# An antibody against a Deinococcus plasmid maintenance system killer protein

This site posed a problem of mixed chemistry. Acidic and basic side chains lay close together among exposed aromatic rings, so a binder had to cover greasy patches without stranding the charges beside them. The target was the plasmid maintenance system killer protein from Deinococcus, possibly a single domain of it, and the binder was an antibody Fv.

Target sequence: MKFEFGSAIIKDIYEQGFSSRYARKFGPEVVKGFFKVMDRIDAAADEFDLAAFRGLNYKALQGNRSHQHSLRINDQWRVVVERQQAADGTWLLVVNIEDYH

Starting heavy and light chains: VH: EVQLQESGPSLVKPSQTLSLTCSVTGDSLSDDFWSWIRKFPGNKLEYMGYILLSESNKYHPSLKSRISITRDTSKNQYYLQLNSVTTEDTATYYCASLAYDVWGAGTTVTVSS VL: DIVLTQSPATLSVTPGDSVSLSCRASQSAGFRLHWYQQKSHESPRLLIKYVFLSDSGIPSRFSGSGSGTDFTLSINSVETEDFGMYFCQQYFRAQTTFGGGTKLEIK

Computed backbone of the complex, before any changes:
Amino acid sequence: MKFEFGSAIIKDIYEQGFSSRYARKFGPEVVKGFFKVMDRIDAAADEFDLAAFRGLNYKALQGNRSHQHSLRINDQWRVVVERQQAADGTWLLVVNIEDYH
Amino acid sequence: EVQLQESGPSLVKPSQTLSLTCSVTGDSLSDDFWSWIRKFPGNKLEYMGYILLSESNKYHPSLKSRISITRDTSKNQYYLQLNSVTTEDTATYYCASLAYDVWGAGTTVTVSS
Amino acid sequence: DIVLTQSPATLSVTPGDSVSLSCRASQSAGFRLHWYQQKSHESPRLLIKYVFLSDSGIPSRFSGSGSGTDFTLSINSVETEDFGMYFCQQYFRAQTTFGGGTKLEIK
Repeated sequence: MKFEFGSAIIKDIYEQGFSSRYARKFGPEVVKGFFKVMDRIDAAADEFDLAAFRGLNYKALQGNRSHQHSLRINDQWRVVVERQQAADGTWLLVVNIEDYH
Repeated sequence: EVQLQESGPSLVKPSQTLSLTCSVTGDSLSDDFWSWIRKFPGNKLEYMGYILLSESNKYHPSLKSRISITRDTSKNQYYLQLNSVTTEDTATYYCASLAYDVWGAGTTVTVSS
Repeated sequence: DIVLTQSPATLSVTPGDSVSLSCRASQSAGFRLHWYQQKSHESPRLLIKYVFLSDSGIPSRFSGSGSGTDFTLSINSVETEDFGMYFCQQYFRAQTTFGGGTKLEIK
């Protein structure tokens, strides 16, 4: 599934991995979880495939964040994306790694 | 505690279809990458492709014209079919979930007349 | 597609030697590069994940390093149980690629 980054911080973590200075904020397990989420986005053909990854718990956020969807890293952390429409289907803008707290 | 086990014939004739089964135990087929990998004589590994629980799949480009990976969630199994085999398809075949770092024990298939 | 080139193809060593195994990617792979060990008649065993991270239960004599296109698996003081095949592997753009392998054998 096509994606781009809406955050320079998240893009740097994706491209530099554990060498990114921003990776320290999250620690190694969250960064590893982020890579697992991104691998699944990359492998998915569309949102149907994402929804079929039950461990990701792909869902819209509530309230004033209903324009955003989340994908689970673990019980504490999630990846936040925004759905984008194009002529050839939906793609994802990856905007954050955030704590549920 | 996910365990994978390959099964199928050990000998296949050239031009036939190689069919293998991967049985998953210790957990149900989860929503992940369910892969086939083979090791040739000479110890070279080739990633053949994967299937998702949604039945979406992706294959190695060199195999795309003759490979099929399918699944049956009611049996907790997924399958490899490789059409029009030649002696160059002689290998040890593994099913694997690389996300769980789990490999089957492998099954050796010889393609010979 | 990314090609992973491992060198040397064969390393003949005496137990107690320290060795380095090379994996070179044809283009930058990022940090999603992993190392596997495969002994005779066994399934591959994950050693190192994400260039540097040892898997659970892996002896401390195994370590990974590198960045960009050049990656190294180091084995300090090779033990007799370490002989076998070593593969690097990466995930890139929804595809998995393995290197050609390095055979570590007794001299």

All structures were computed, and each effect came from comparing predicted interfaces, not from measurement. Numbering ran sequentially along each chain instead of following an antibody scheme. Binder residues are marked heavy or light, and unmarked residues belong to the target. The baseline, initially the starting design, was always the best design so far.

## The aromatic patch and the Asp49 helix

Light Y50A/L53Y changed two CDR-L2 residues: light Tyr50, which rested on Phe35, and light Leu53, which rested on Phe18. Built from the baseline, this mutant was predicted to be a far weaker binder. It had no reliable pose to inspect, though losing a large ring against Phe35 was a plausible cause.

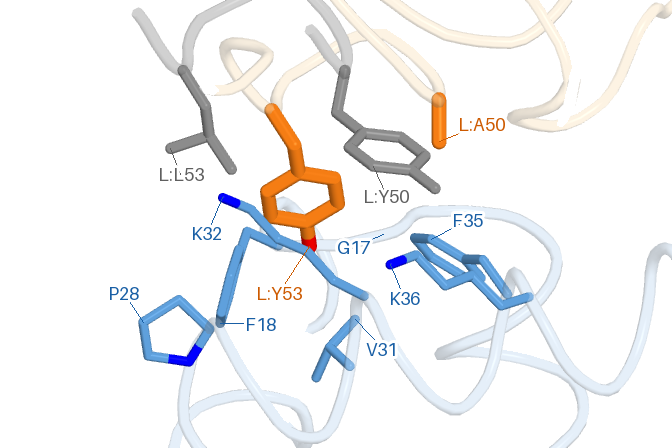
Light Y50A/L53Y near Phe18, Lys32 and Phe35, with old side chains gray, new ones orange and target residues blue. Throughout, dashed lines are the polar contacts of just the one model drawn; the text goes by what most predictions agree on, which may be fewer bonds.

Heavy L52Y/light L53W put aromatics where heavy Leu52 touched Asp49 and Phe53 and light Leu53 touched Phe18. Its predicted affinity came out even with the baseline. Heavy Tyr52 hydrogen-bonded to the Ala43 backbone, and light Trp53 reached Pro28, Glu29 and Lys32. Heavy Asp31 and heavy Ser56 lost hydrogen bonds, however, so gains and losses may have cancelled.

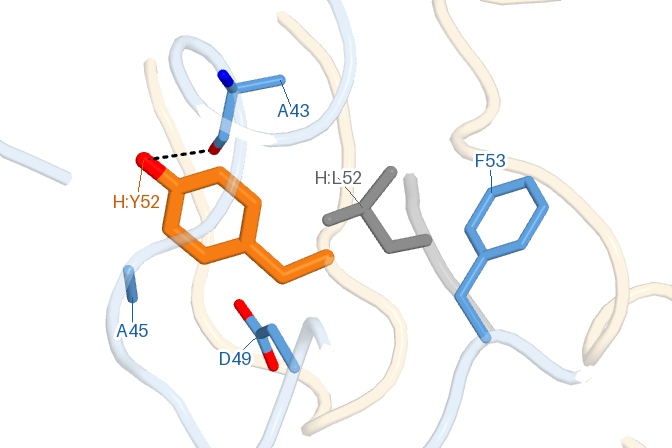
Heavy L52Y beside Ala43, Ala45, Asp49 and Phe53.

Light F31M replaced the ring lying on Gln16 and Gly17 with a flexible chain. The modelled interaction became neither stronger nor weaker. Methionine kept both contacts and reached Phe35, suggesting that a ring was dispensable here.

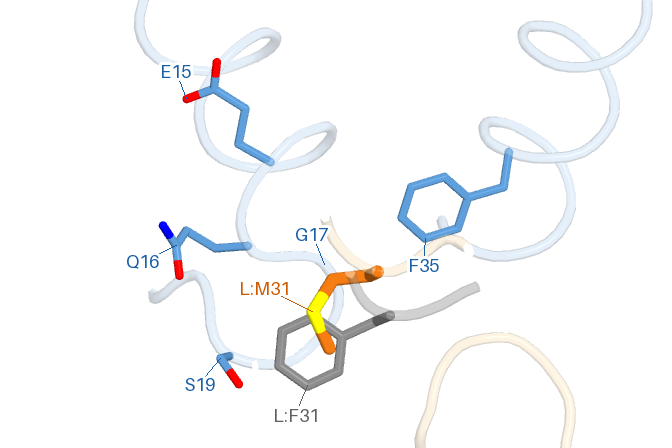
Light F31M near Gln16, Gly17 and Phe35.

Light L53W, this time alone, enlarged the leucine on Phe18. The computed outcome for binding was flat. Tryptophan touched Phe18 and Lys32, but the extra bulk apparently bought nothing.

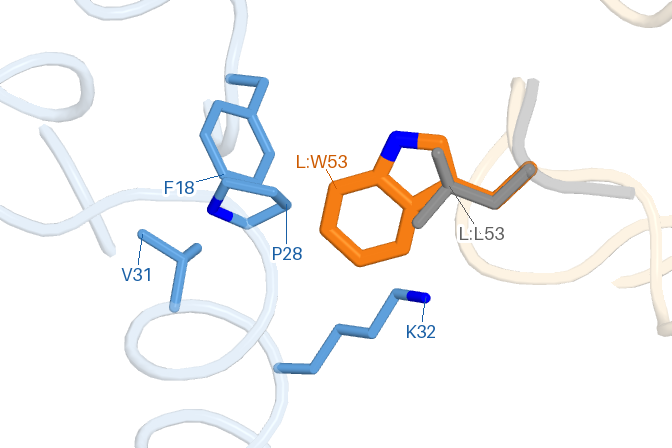
Light L53W beside Phe18 and Lys32.

## The first loop of each chain and its neighbors

Heavy D31L/D32Y removed two CDR-H1 acids. Heavy Asp31 lay against Phe53 and Arg54 and hydrogen-bonded to the latter's backbone, while heavy Asp32 grazed Arg40 and Phe53. The mutant was predicted to bind far more weakly than the baseline. No dependable pose emerged, but bulky neutral groups probably made poor substitutes for acids near two arginines.

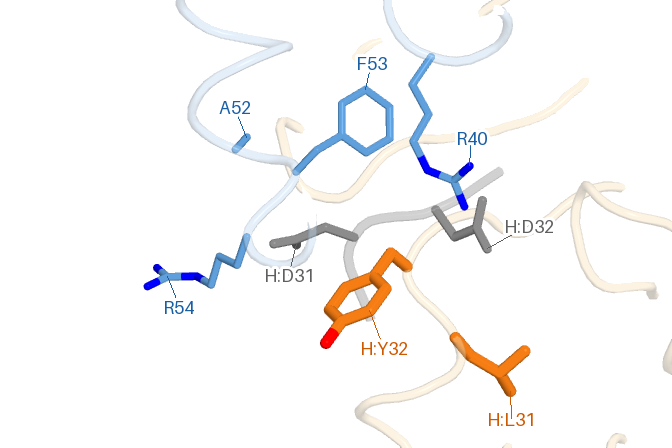
Heavy D31L/D32Y laid onto the earlier design's pose, near Arg40, Phe53 and Arg54.

Light G30F/F52Q altered light Gly30, which only brushed Glu15, and light Phe52, which had no consistent partner. Its predicted affinity came out ahead, and it became the baseline. Light Phe30 covered Tyr14 and Glu15, light Gln52 settled against Phe18, and heavy Phe33 gained contact with Asp39. Both mutated positions now engaged the target, which likely helped, though neither mutation could be credited alone.

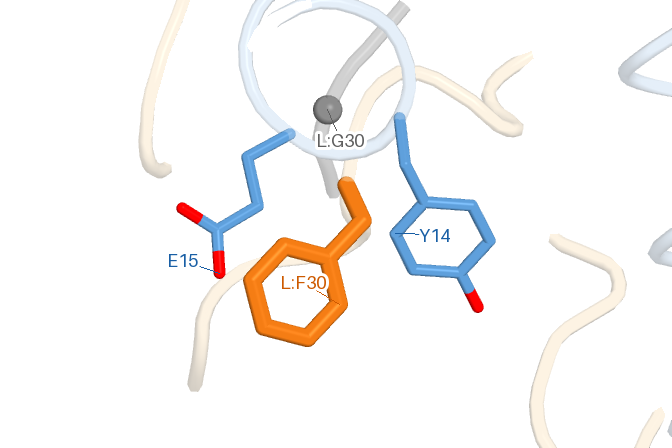
Light G30F beside Tyr14 and Glu15.

Heavy A99Q/light L53Y changed an alanine that skimmed Arg40 and the leucine now touching Phe18 and Lys32. The modelled interaction was about as strong as the baseline's. Heavy Gln99 only grazed Lys36, Asp39 and Arg40, while light Tyr53 added Pro28 and light Tyr50 lost a hydrogen bond to Asp39. Since L53Y was tolerated here, suspicion for the first mutant's result fell mainly on light Y50A.

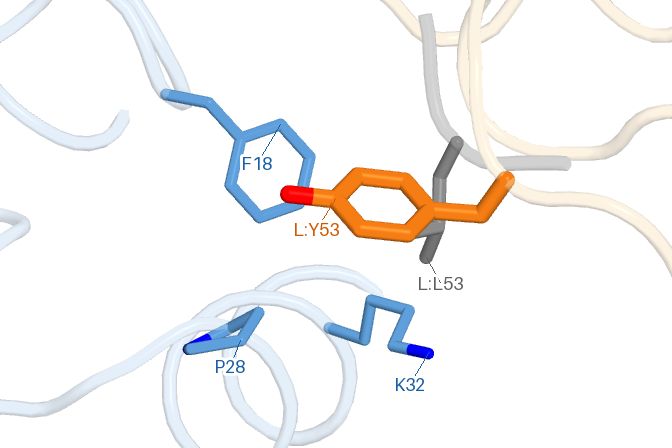
Light L53Y beside Phe18, Pro28 and Lys32.

Light F30Y/F31N made two positions more polar: light Phe30, on Tyr14 and Glu15, and light Phe31, on Gln16 and Gly17. The computed effect on binding was neutral. Light Tyr30 kept only Glu15, and light Asn31 hardly reached its neighbors. The thinner packing did not explain why nothing was lost overall.

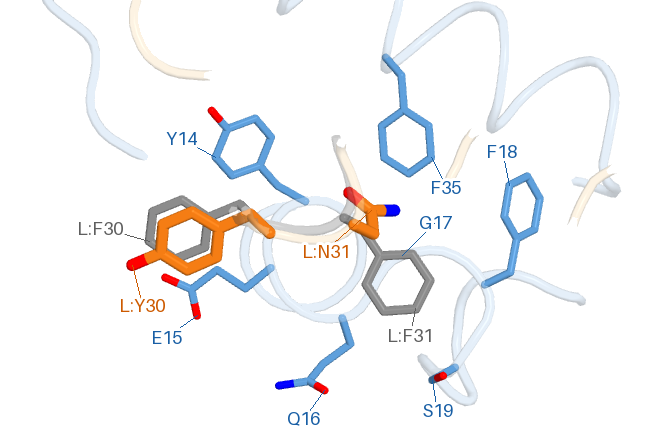
Light F30Y/F31N near Tyr14, Glu15, Gln16 and Gly17.

## The charged helices and their flanks

Heavy S56R/A99D placed charges where heavy Ser56 hydrogen-bonded to Asp49 and heavy Ala99 skimmed Arg40. This mutant was predicted to be the stronger binder, and both mutations entered the baseline. Heavy Arg56 lay against Ala45 and formed a salt bridge with Asp49, while heavy Asp99 formed one with Arg40. Matching each target charge with its opposite probably outweighed a hydrogen bond lost from heavy Ser54, but the two shares could not be separated.

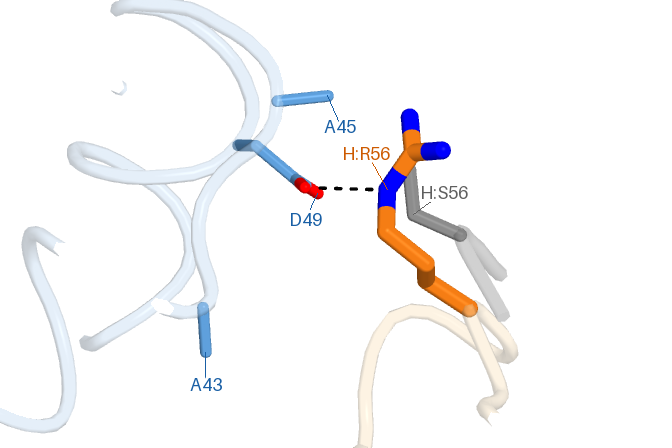
Heavy S56R near Ala43, Ala45 and Asp49.

Heavy S54T added a methyl group to a serine now only loosely touching Asp49 and Ala52. Its predicted affinity came out level with the baseline. Threonine nestled against Ala52, perhaps too small a gain to matter, and light Arg93 lost a backbone hydrogen bond to Asp42.

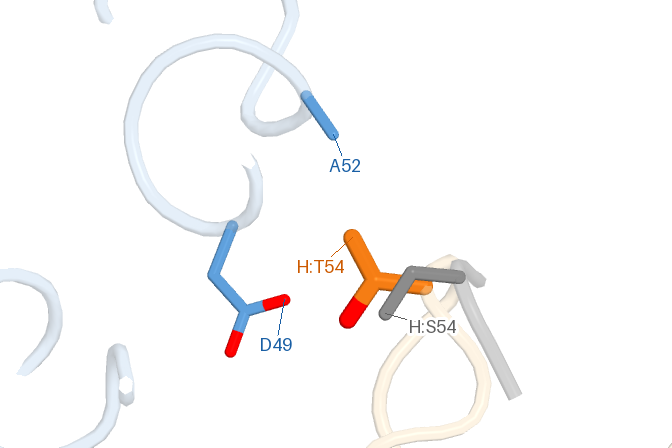
Heavy S54T beside Asp49 and Ala52.

Light Y91N shrank a CDR-L3 tyrosine that leaned on Asp39. This made the modelled interaction neither tighter nor looser. Asparagine hydrogen-bonded to Asp39, while light Ala94 lost its backbone bond to Asp42, apparently an even exchange.

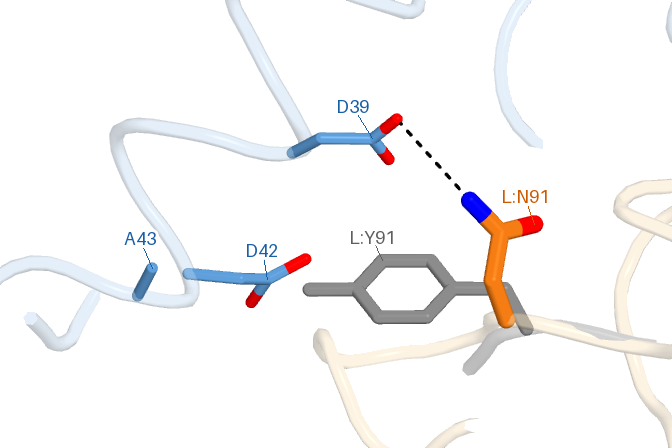
Light Y91N near Asp39, Asp42 and Ala43.

Light Q52R replaced the glutamine that touched Phe18 and hydrogen-bonded to its backbone. The computed outcome for binding was unchanged. Arginine kept the packing without that bond, and light Arg32 gained a salt bridge with Asp39, which may have compensated.

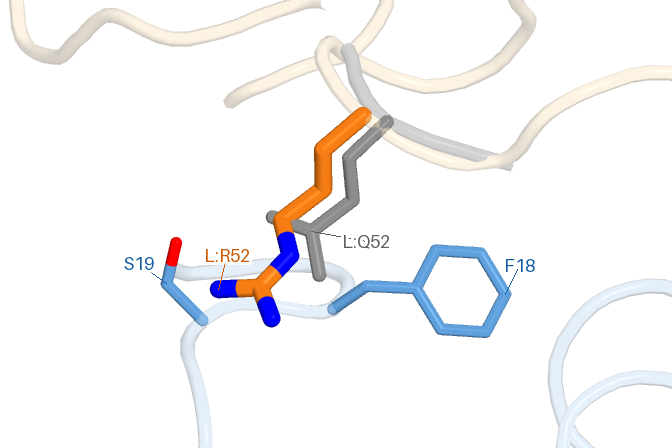
Light Q52R beside Phe18 and Ser19.

Light R32T/F92L shortened light Arg32, which lay against Tyr14 and Phe35, and changed light Phe92, which only brushed Tyr14. The mutant was predicted to be the weaker binder and was set aside. Light Thr32 lost both aromatic partners and scarcely reached Asp39, while light Leu92 remained marginal. Losing the long basic side chain was the likelier cause, though it was not tested alone.

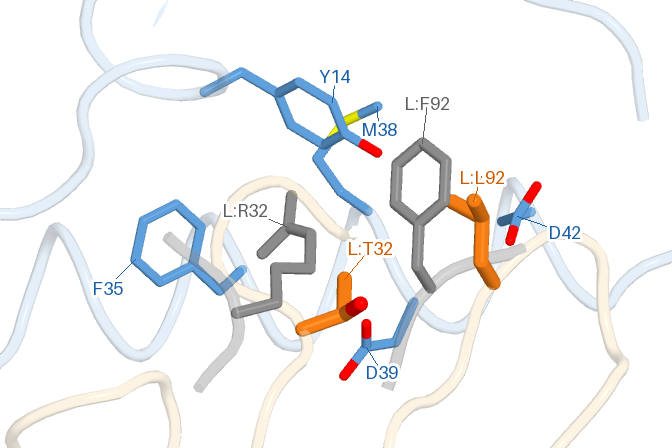
Light R32T/F92L near Tyr14, Phe35, Asp39 and Asp42.

Heavy L52T put a small polar residue in place of the leucine resting on Phe53. Its predicted affinity came out ahead, making it the new baseline. Threonine packed against Asp49 and hydrogen-bonded to it, and heavy Phe33 gained Ala44, Asp49 and Phe53, although heavy Asp31 lost contacts. A compact hydroxyl-bearing residue seemingly let the heavy chain settle closer to Asp49, whereas the longer tyrosine tried earlier had bonded elsewhere.

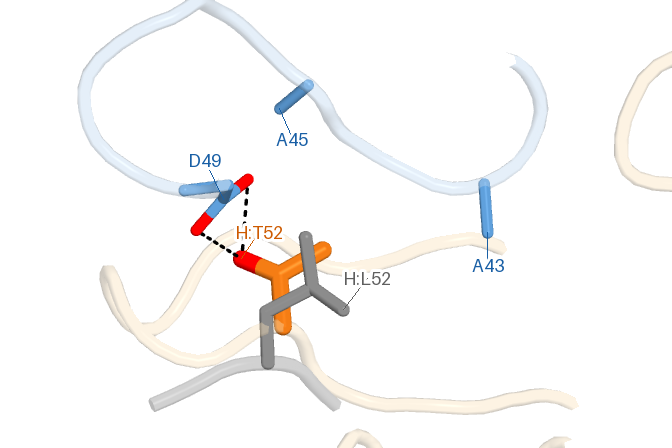
Heavy L52T near Ala43, Ala45 and Asp49, with the old binder laid onto the new pose.

## Around Asp49, Phe18 and Tyr14

Heavy S54R/light L53Y changed a serine that now bonded to Asp49 through both side chain and backbone, along with the leucine on Phe18 and Lys32. The modelled interaction stayed about as strong. Heavy Arg54 kept the backbone bond and touched Phe48 but formed no salt bridge, and light Tyr53 traded Lys32 for Pro28. Merely placing a base near an acid was apparently not enough.

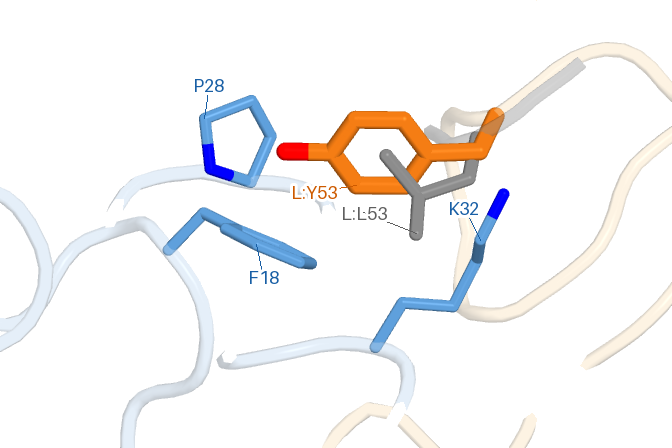
Light L53Y near Phe18, Pro28 and Lys32.

Light L53S/R93L shrank that same leucine and replaced light Arg93, whose backbone hydrogen-bonded to Asp42. The computed outcome was flat for binding. Light Ser53 still touched Phe18, and light Leu93 preserved the backbone bond, which presumably needed no particular side chain.

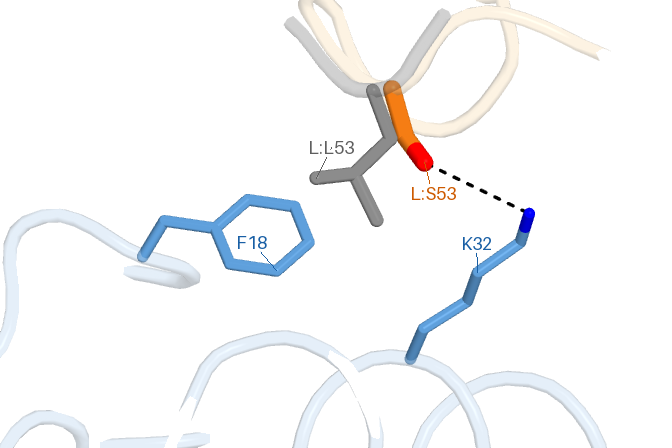
Light L53S beside Phe18 and Lys32.

Light R32K changed the arginine that lay on Tyr14 and Phe35, hydrogen-bonded to the Tyr14 backbone and paired with Asp39. The mutant was predicted to bind about as well as the baseline. Lysine retained the Tyr14 packing and the salt bridge, suggesting that length and positive charge mattered more than the guanidinium group.

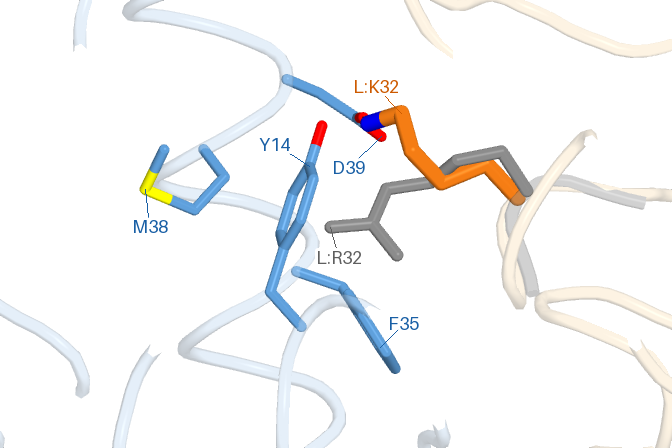
Light R32K near Tyr14, Phe35 and Asp39.

## The whole interface

The best design carried heavy L52T/S56R/A99D and light G30F/F52Q. It had a confidently modelled interface and was predicted to bind far better than the starting design.

Final sequences: VH: EVQLQESGPSLVKPSQTLSLTCSVTGDSLSDDFWSWIRKFPGNKLEYMGYITLSERNKYHPSLKSRISITRDTSKNQYYLQLNSVTTEDTATYYCASLDYDVWGAGTTVTVSS VL: DIVLTQSPATLSVTPGDSVSLSCRASQSAFFRLHWYQQKSHESPRLLIKYVQLSDSGIPSRFSGSGSGTDFTLSINSVETEDFGMYFCQQYFRAQTTFGGGTKLEIK

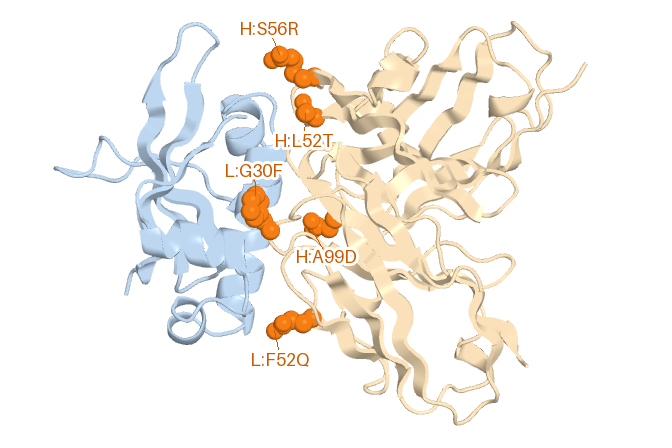
The final complex, with the target pale blue, the binder pale orange and side chains that differ from the start shown as orange spheres.

On the heavy chain, the predictions favored a small hydrogen-bonding residue at 52, facing Asp49, with heavy Phe33 packed alongside. They also favored complementary charges, introduced together: a base at heavy 56, which ended up paired with Asp46, and an acid at heavy 99, which reached Lys36 and Arg40 despite the nearby Asp39. Heavy Asp31 supplied another salt bridge, to Arg54.

On the light chain, they favored an aromatic at 30 over Tyr14 and Glu15, together with glutamine or arginine at 52 against Phe18. A long basic residue at light 32 served Tyr14 and Asp39, and light Tyr50 covered Phe35. Light 31, 53, 91 and 93 and heavy 54 tolerated the substitutions tried without a predicted gain.

The changes to avoid, each seen only within a double mutant, were truncating light Tyr50, shortening and neutralizing light Arg32, and replacing the acids at heavy 31 and 32 with bulky neutral residues.